# Fitting a minibinder to a helix of ribonuclease HI

How does a small protein hold on to a helix that mixes oily and charged side chains? On this face of ribonuclease HI from Pelotomaculum, a tryptophan and a methionine sit among arginines, lysines and small polar residues. A binder has to cover the greasy parts without stranding the charges beside them.

Target sequence: MGLPDTMHTYTIYCDGSVLPHRQGKPSFAAFAACRGNTVVAEWSGRIEAVDVTAAELQAILEALQWAAGRRAKGVQVFTDSKAAVLTIQGRRLEKYMEILWQIRSLVKTLKASVNWVPREMNAYADGLCRKAARKYQQ

Starting binder sequence: NYNFLEEGEMLRELVPEESKDFLEFLERVVAGELSREEALAELEKHKKRGERLPKYAKLFFDVVEDELREEGPEGIRAQ

A model of the two together, with the target as the first chain:
Amino acid sequence: MGLPDTMHTYTIYCDGSVLPHRQGKPSFAAFAACRGNTVVAEWSGRIEAVDVTAAELQAILEALQWAAGRRAKGVQVFTDSKAAVLTIQGRRLEKYMEILWQIRSLVKTLKASVNWVPREMNAYADGLCRKAARKYQQ
Amino acid sequence: NYNFLEEGEMLRELVPEESKDFLEFLERVVAGELSREEALAELEKHKKRGERLPKYAKLFFDVVEDELREEGPEGIRAQ
């Protein structure tokens, strides 16, 4: 059975978080991939991140890696982190060099965009991330 | 905007022993020293030498290959 021959575009919402008042500052990431108004895939999990911006970047990377596995093109990624978007647009930030390089490579390959949205427009991904954090605390 | 030399410098920073010649290859492409076919052949040598590189590093080889096939050496030079 072959894969569908139609072009697939996805809109993917991402969120990352850090629990700053817990030892080790555990970090989480999530994404929800949509076709139109339908969520077709989602993911969340514990991650390693040096700060909240790194957690947001990791969520974006996870989303792009998922899209690459689907051989998607024209992917729109959304985040409520202005810092993440500005950081992706910057060059040679040593603190985030490896993750930014991966993100930029995938953005190029997938012909993707990474865009900011208001927090209110990112509620689903935020909920996934909070759920991952609550599960960790149990 | 995507800049191939800048991304090649990052590859060298991340995996210096396995990638030391790749930036020089990209510089030759930018300088107009290689045709599309010559650049693709040289890239294939780097991909074979880098077979054991981390997946993220090999992704960059694919990015360069896609650009060479779609736009030729001029695509590597463009910003």

Every structure and binding effect described here is a computer prediction, not a laboratory measurement.

The binder has 79 residues and meets the target mainly through helices 1 and 4. Edits are always to the binder, and each mutant is built from and compared with the current lead, the best design so far.

## Around the target's tryptophan

We begin with L14K+F60L. The binder's Leu14 lies against the target's Met97 and Trp101, and Phe60 meets the same tryptophan from helix 4. Predicted affinity decreases, and the model cannot place the mutant reliably. Adding a charge to an oily patch and shrinking an aromatic neighbor could each be costly.

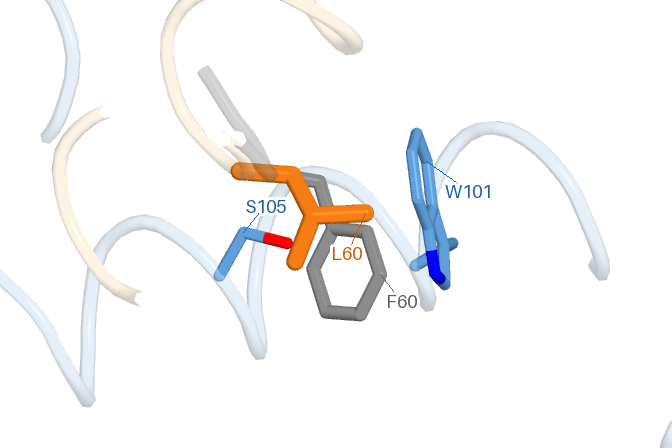
F60L laid onto the starting pose near Trp101 and Ser105, with the old side chain in gray, the new one in orange and target residues in blue. In every panel, a dashed line is a polar contact in that particular model; the text follows the consensus of the predictions, so the two can differ.

In N1Q+M10Y+Y56M, Asn1 has no steady partner, Met10 touches the target's Met97 and Trp101, and Tyr56 covers its Glu98, Trp101 and Gln102. Predicted binding is essentially unchanged, so the starting design stays. Gln1 remains free, Tyr10 keeps the old packing while leaning on and hydrogen bonding to the target's Arg92, and Met56 lets go of Glu98. Elsewhere, the binder's Glu6 loses its salt bridge to Arg91, and Glu7 loses a hydrogen bond to Trp101 and its bridge to Arg104. Gains and losses may cancel.

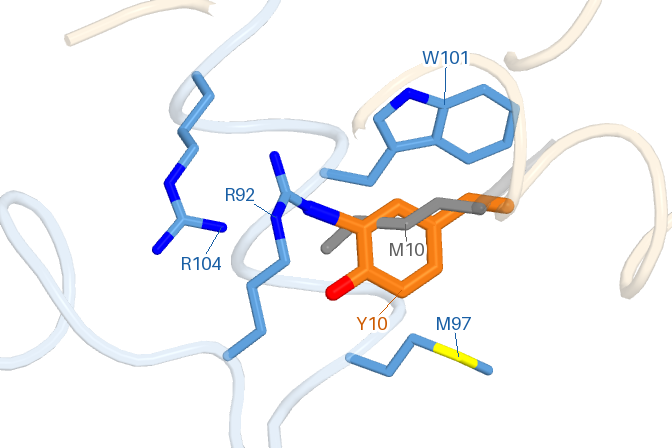
M10Y beside the target's Arg92, Met97, Trp101 and Arg104.

M10Q+F60H puts polar side chains at two positions that pack against the target's Trp101. The pair is predicted to diminish binding, and no dependable pose emerges. Glutamine and histidine are harder to strip of water than the residues they replace, which may make them poor covers for an indole ring.

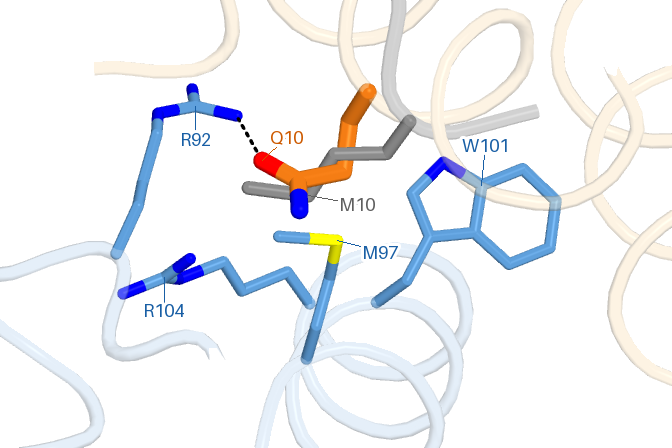
M10Q with the target's Arg92, Met97, Trp101 and Arg104.

## The charged rim and helix 4

E6K+Y56M+E70N replaces the tyrosine over the target's Glu98, Trp101 and Gln102, along with the glutamates paired with its Arg91 and Lys111. Predicted binding is improved, and this mutant becomes the current lead. Met56 keeps the tyrosine's partners, while Lys6 and Asn70 make no lasting contact. Flexible methionine may fit more comfortably, but Y56M also appeared in a neutral mutant, and the contacts do not explain the gain.

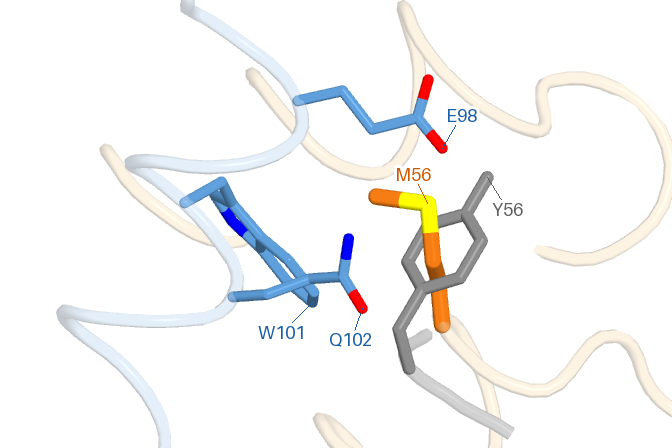
Y56M against the target's Glu98, Trp101 and Gln102.

Y2F+L11F+L59Y comes next. Tyr2 rests on the target's Arg104 and Lys108, Leu11 on Trp101, and Leu59 on Gln102, Ser105 and Leu106. By the model, this mutant is far less likely to bind, and its position is uncertain. Rings in place of the leucines may crowd the interface, though the lost tyrosine hydroxyl could matter too.

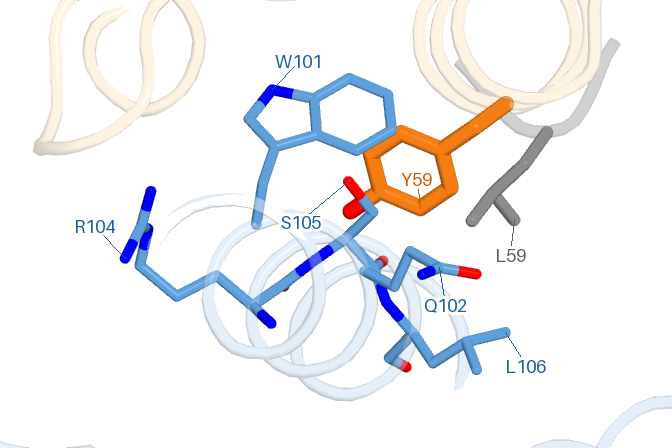
L59Y laid onto the lead's pose near the target's Trp101, Gln102, Arg104, Ser105 and Leu106.

F60M changes only the phenylalanine that meets the target's Trp101. Predicted affinity decreases sharply, with no trustworthy pose. Methionine is also hydrophobic, so oiliness alone seems insufficient. The flat, rigid ring probably supplies a shape that a flexible chain cannot.

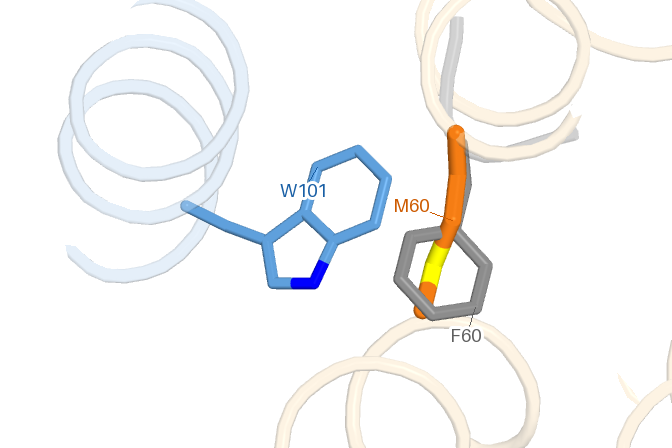
F60M laid onto the lead's pose beside the target's Trp101.

## The glutamate beside the tryptophan

E7D+E13D shortens two acids on helix 1. Glu7 packs against the target's Trp101, hydrogen bonds with it, including through backbone, and forms a salt bridge with Arg104. Glu13 only grazes Met97. Predicted binding is greatly reduced, and the model finds no convincing arrangement. Aspartate keeps the charge but may fall short of Glu7's partners, and it is also less at home in a helix.

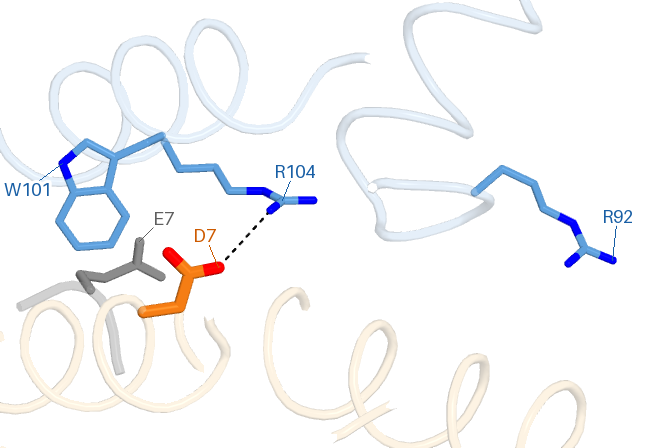
E7D near the target's Arg92, Trp101 and Arg104.

E7Q+E67M neutralizes the binder's Glu7 and Glu67, the partners of the target's Arg104 and Lys108. This is predicted to diminish binding severely, and the pose is unresolved. Glutamine has glutamate's reach without its charge, so lost attraction to this basic surface is a likely cause, at either position or both.

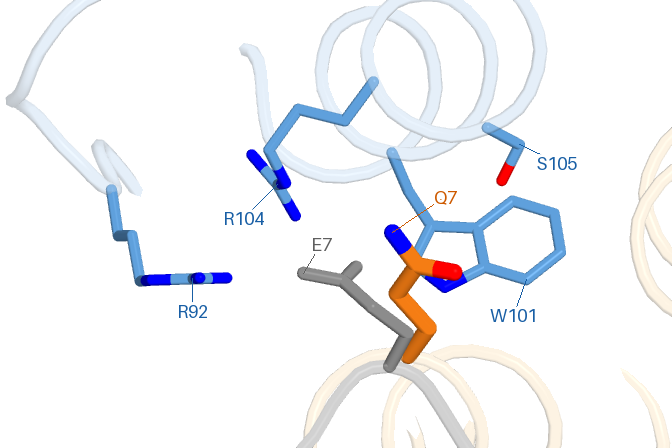
E7Q laid onto the lead's pose by the target's Arg92, Trp101, Arg104 and Ser105.

## Packing along the target helix

V63F enlarges the valine that sits against the target's Ser105. Predicted affinity drops steeply, and the mutant has no reliable placement. A small serine lets the helices approach closely, probably leaving too little room for a phenyl ring.

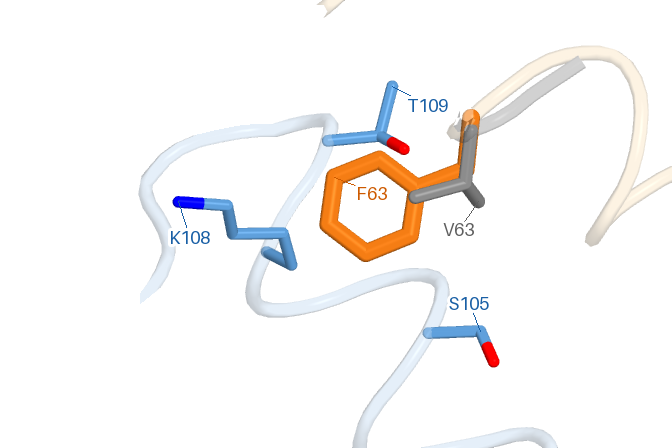
V63F laid onto the lead's pose near the target's Ser105, Lys108 and Thr109.

Y2D+L11W alters the tyrosine lying on the target's Arg104 and Lys108 and the leucine touching Trp101. The model rates it much less likely to bind and settles on no pose. Aspartate complements the nearby charges but lacks a broad packing surface, while tryptophan may overfill the leucine's space.

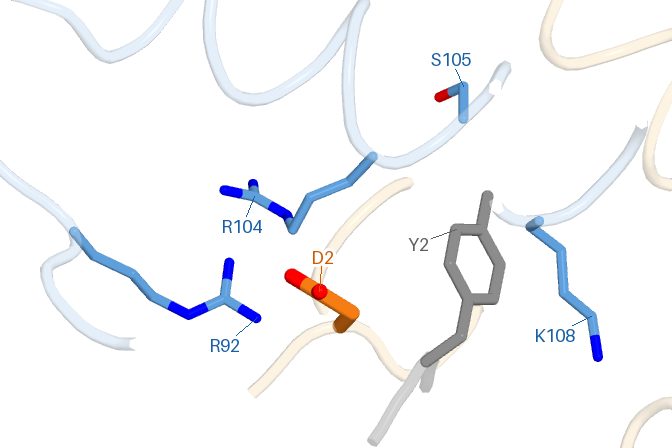
Y2D laid onto the lead's pose with the target's Arg92, Arg104, Ser105 and Lys108.

In E13V+M56L+V63Y, Glu13 brushes the target's Met97, Met56 spans Glu98, Trp101 and Gln102, and Val63 faces Ser105. Predicted binding is greatly reduced, with no clear docking geometry. Given V63F, the tyrosine is a natural suspect, although the other edits may contribute.

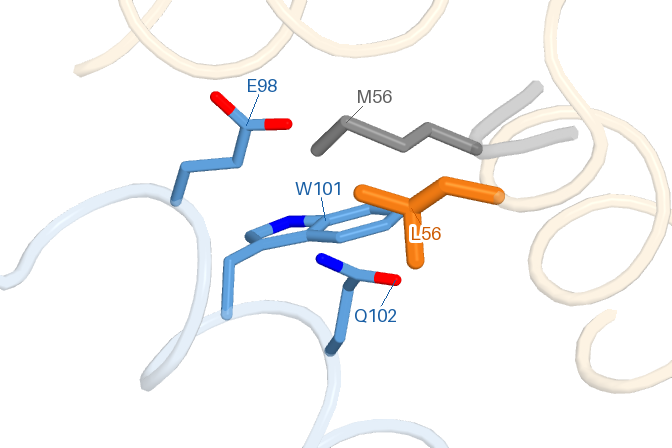
M56L laid onto the lead's pose by the target's Glu98, Trp101 and Gln102.

M56L+F60Y+V63Y repeats two of those edits and adds a hydroxyl to the ring that meets the target's Trp101. Predicted affinity decreases, though less drastically, and the pose is again uncertain. Crowding at position 63 remains plausible, but nothing explains the milder penalty.

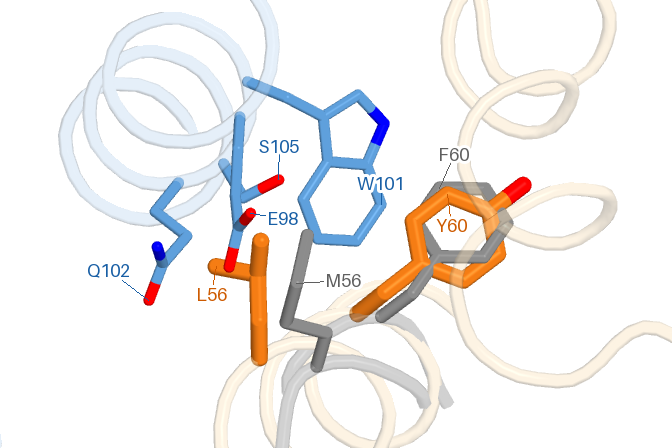
M56L and F60Y laid onto the lead's pose near the target's Glu98, Trp101, Gln102 and Ser105.

F60L+V63T trims the side chain on the target's Trp101 and makes the one on Ser105 polar. It is predicted to diminish binding strongly, leaving no credible pose. Losing the ring fits the F60M result. Threonine is close to valine in size, but its own effect cannot be separated here.

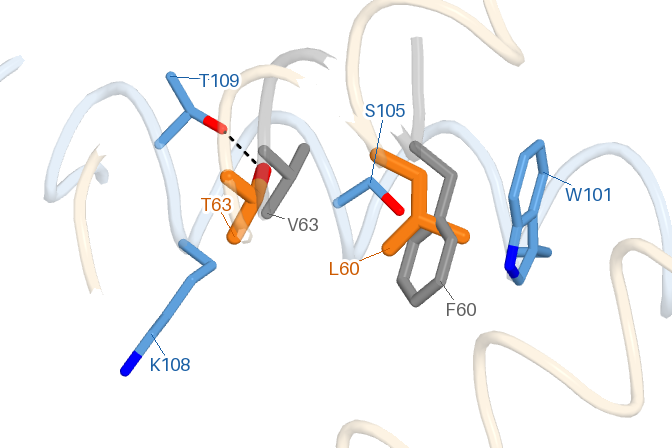
F60L and V63T with the target's Trp101, Ser105, Lys108 and Thr109.

L59R swaps the leucine on the target's Gln102, Ser105 and Leu106 for a long, charged side chain. Predicted binding is about the same, and the current lead stays. Arg59 still packs on Ser105 and Leu106 and now hydrogen bonds to Gln102, while the binder's Glu7 gains packing against Arg104. Arginine's hydrocarbon stem probably stands in for leucine while its tip finds a polar partner.

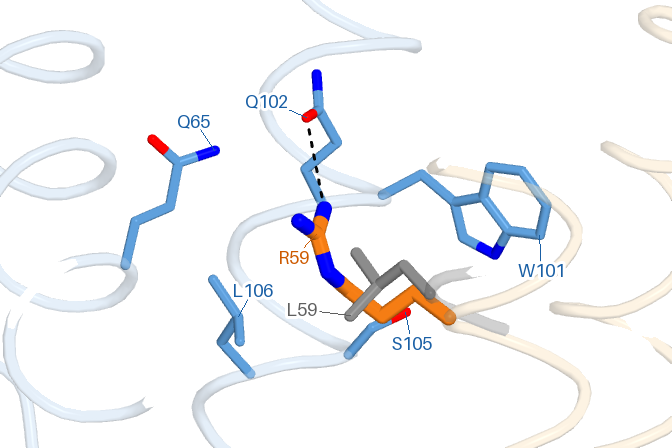
L59R among the target's Gln65, Trp101, Gln102, Ser105 and Leu106.

Y2F+L59F+E67Q edits that same leucine, the tyrosine on the target's Arg104 and Lys108, and the glutamate paired with Lys108. Predicted affinity falls a long way, and the model cannot position the binder with confidence. A rigid ring at 59 may fit less easily than flexible arginine. However, both mutants with a ring there also carry Y2F, and this one removes a charge as well.

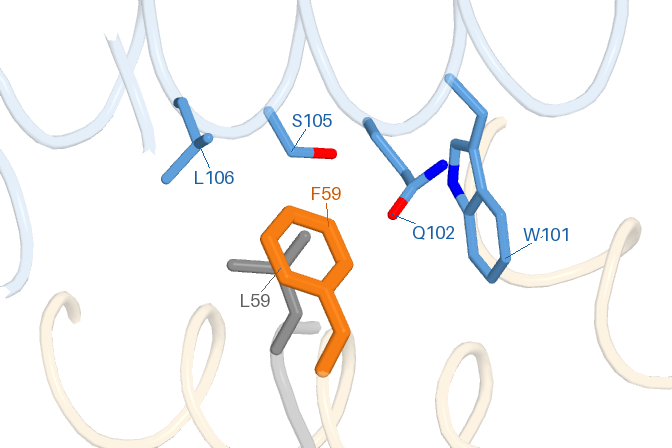
L59F near the target's Trp101, Gln102, Ser105 and Leu106.

## Charge pairs and outlying positions

E7W puts a large aromatic in place of the glutamate that engages the target's Trp101 and Arg104. The mutant is far less likely to bind, by the model, and lacks a dependable pose. Together with the aspartate and glutamine mutants, this suggests that position 7 needs both negative charge and the right reach.

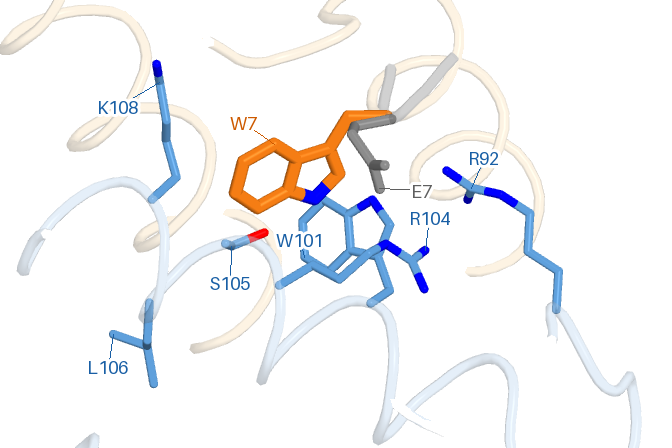
E7W laid onto the lead's pose near the target's Arg92, Trp101, Arg104, Ser105, Leu106 and Lys108.

N70E returns Asn70, which has no steady target contact, to its original glutamate. This is predicted to boost binding, and the mutant becomes the current lead. Glu70 recovers its salt bridge with the target's Lys111, the likely source of the gain. The earlier triple edit therefore probably advanced despite E70N, through E6K, Y56M or both.

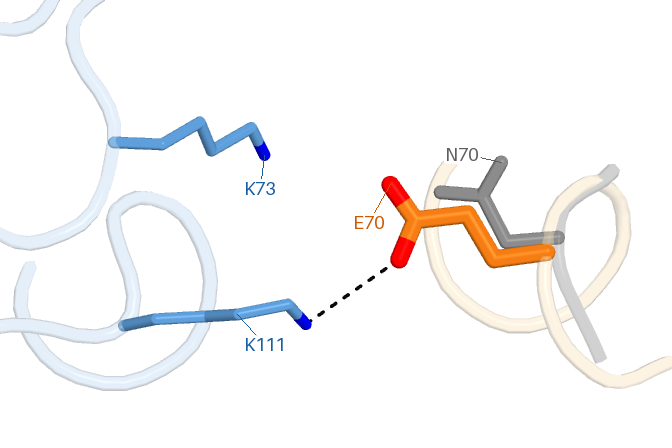
N70E beside the target's Lys73 and Lys111.

E18F+F61Y changes a loop glutamate and a helix 4 phenylalanine, neither in steady contact with the target. Predicted affinity increases greatly, and both edits are kept. The new residues also stay off the target, but the interface shifts: the binder's Tyr2 gains packing on Ser105, Met10 on Arg92 and Leu14 on Met97, while Leu59 releases Gln102. The edits may adjust how the binder's helices sit together, though the contacts establish neither the cause nor which edit matters.

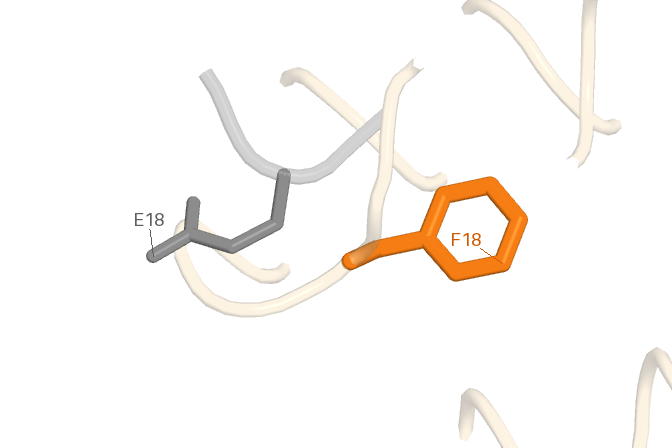
E18F, with no target residue close enough to be drawn.

## The whole interface

The best design overall carries E6K+E18F+Y56M+F61Y. Its predicted binding is greatly improved over the start, and its interface is modelled with confidence.

Final binder sequence: NYNFLKEGEMLRELVPEFSKDFLEFLERVVAGELSREEALAELEKHKKRGERLPKMAKLFYDVVEDELREEGPEGIRAQ

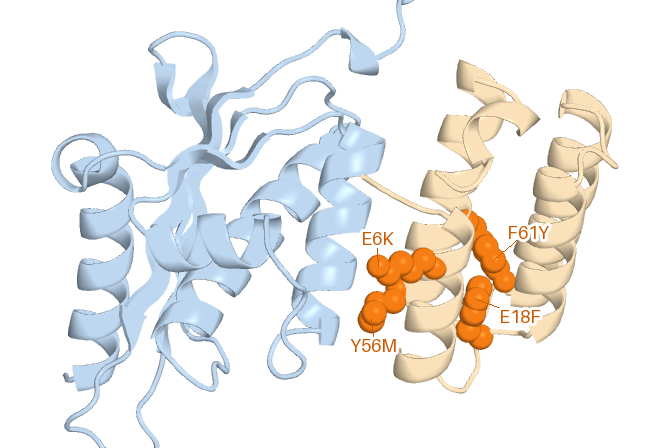
The final complex, with the target in pale blue, the binder in pale orange and side chains that differ from the start as orange spheres.

The predictions favor a hydrophobic collar around the target's Trp101, formed by the binder's Met10, Leu11, Leu14, Met56, Leu59 and Phe60. Phenylalanine is preferred at 60, where even methionine fares badly. Position 63 appears to want a compact side chain such as valine, which in the final complex fits against the target's Ser105, Lys108 and Thr109. There is more latitude at 59, which accepts arginine, and apparently at 10 and 56, where both methionine and tyrosine can pack.

Around that collar, the model favors acids that reach the target's bases. The binder's Glu7 pairs with Arg92 and Arg104, Asp66 with Lys73, Glu67 with Lys108 and Glu70 with Lys111, with single edits supporting glutamate at 7 and 70. The binder's Tyr2 and Phe4 add packing against Lys108.

The predictions argue against replacing Glu7, removing the ring at 60 or adding one at 63. Less certainly, since those edits came in groups, they discourage rings at 11 and 59, polar residues at 10 and 14, and changes to Tyr2 or Glu67. With those contacts preserved, positions away from the target are worth exploring too, as Phe18 and Tyr61 together bring the largest predicted gain.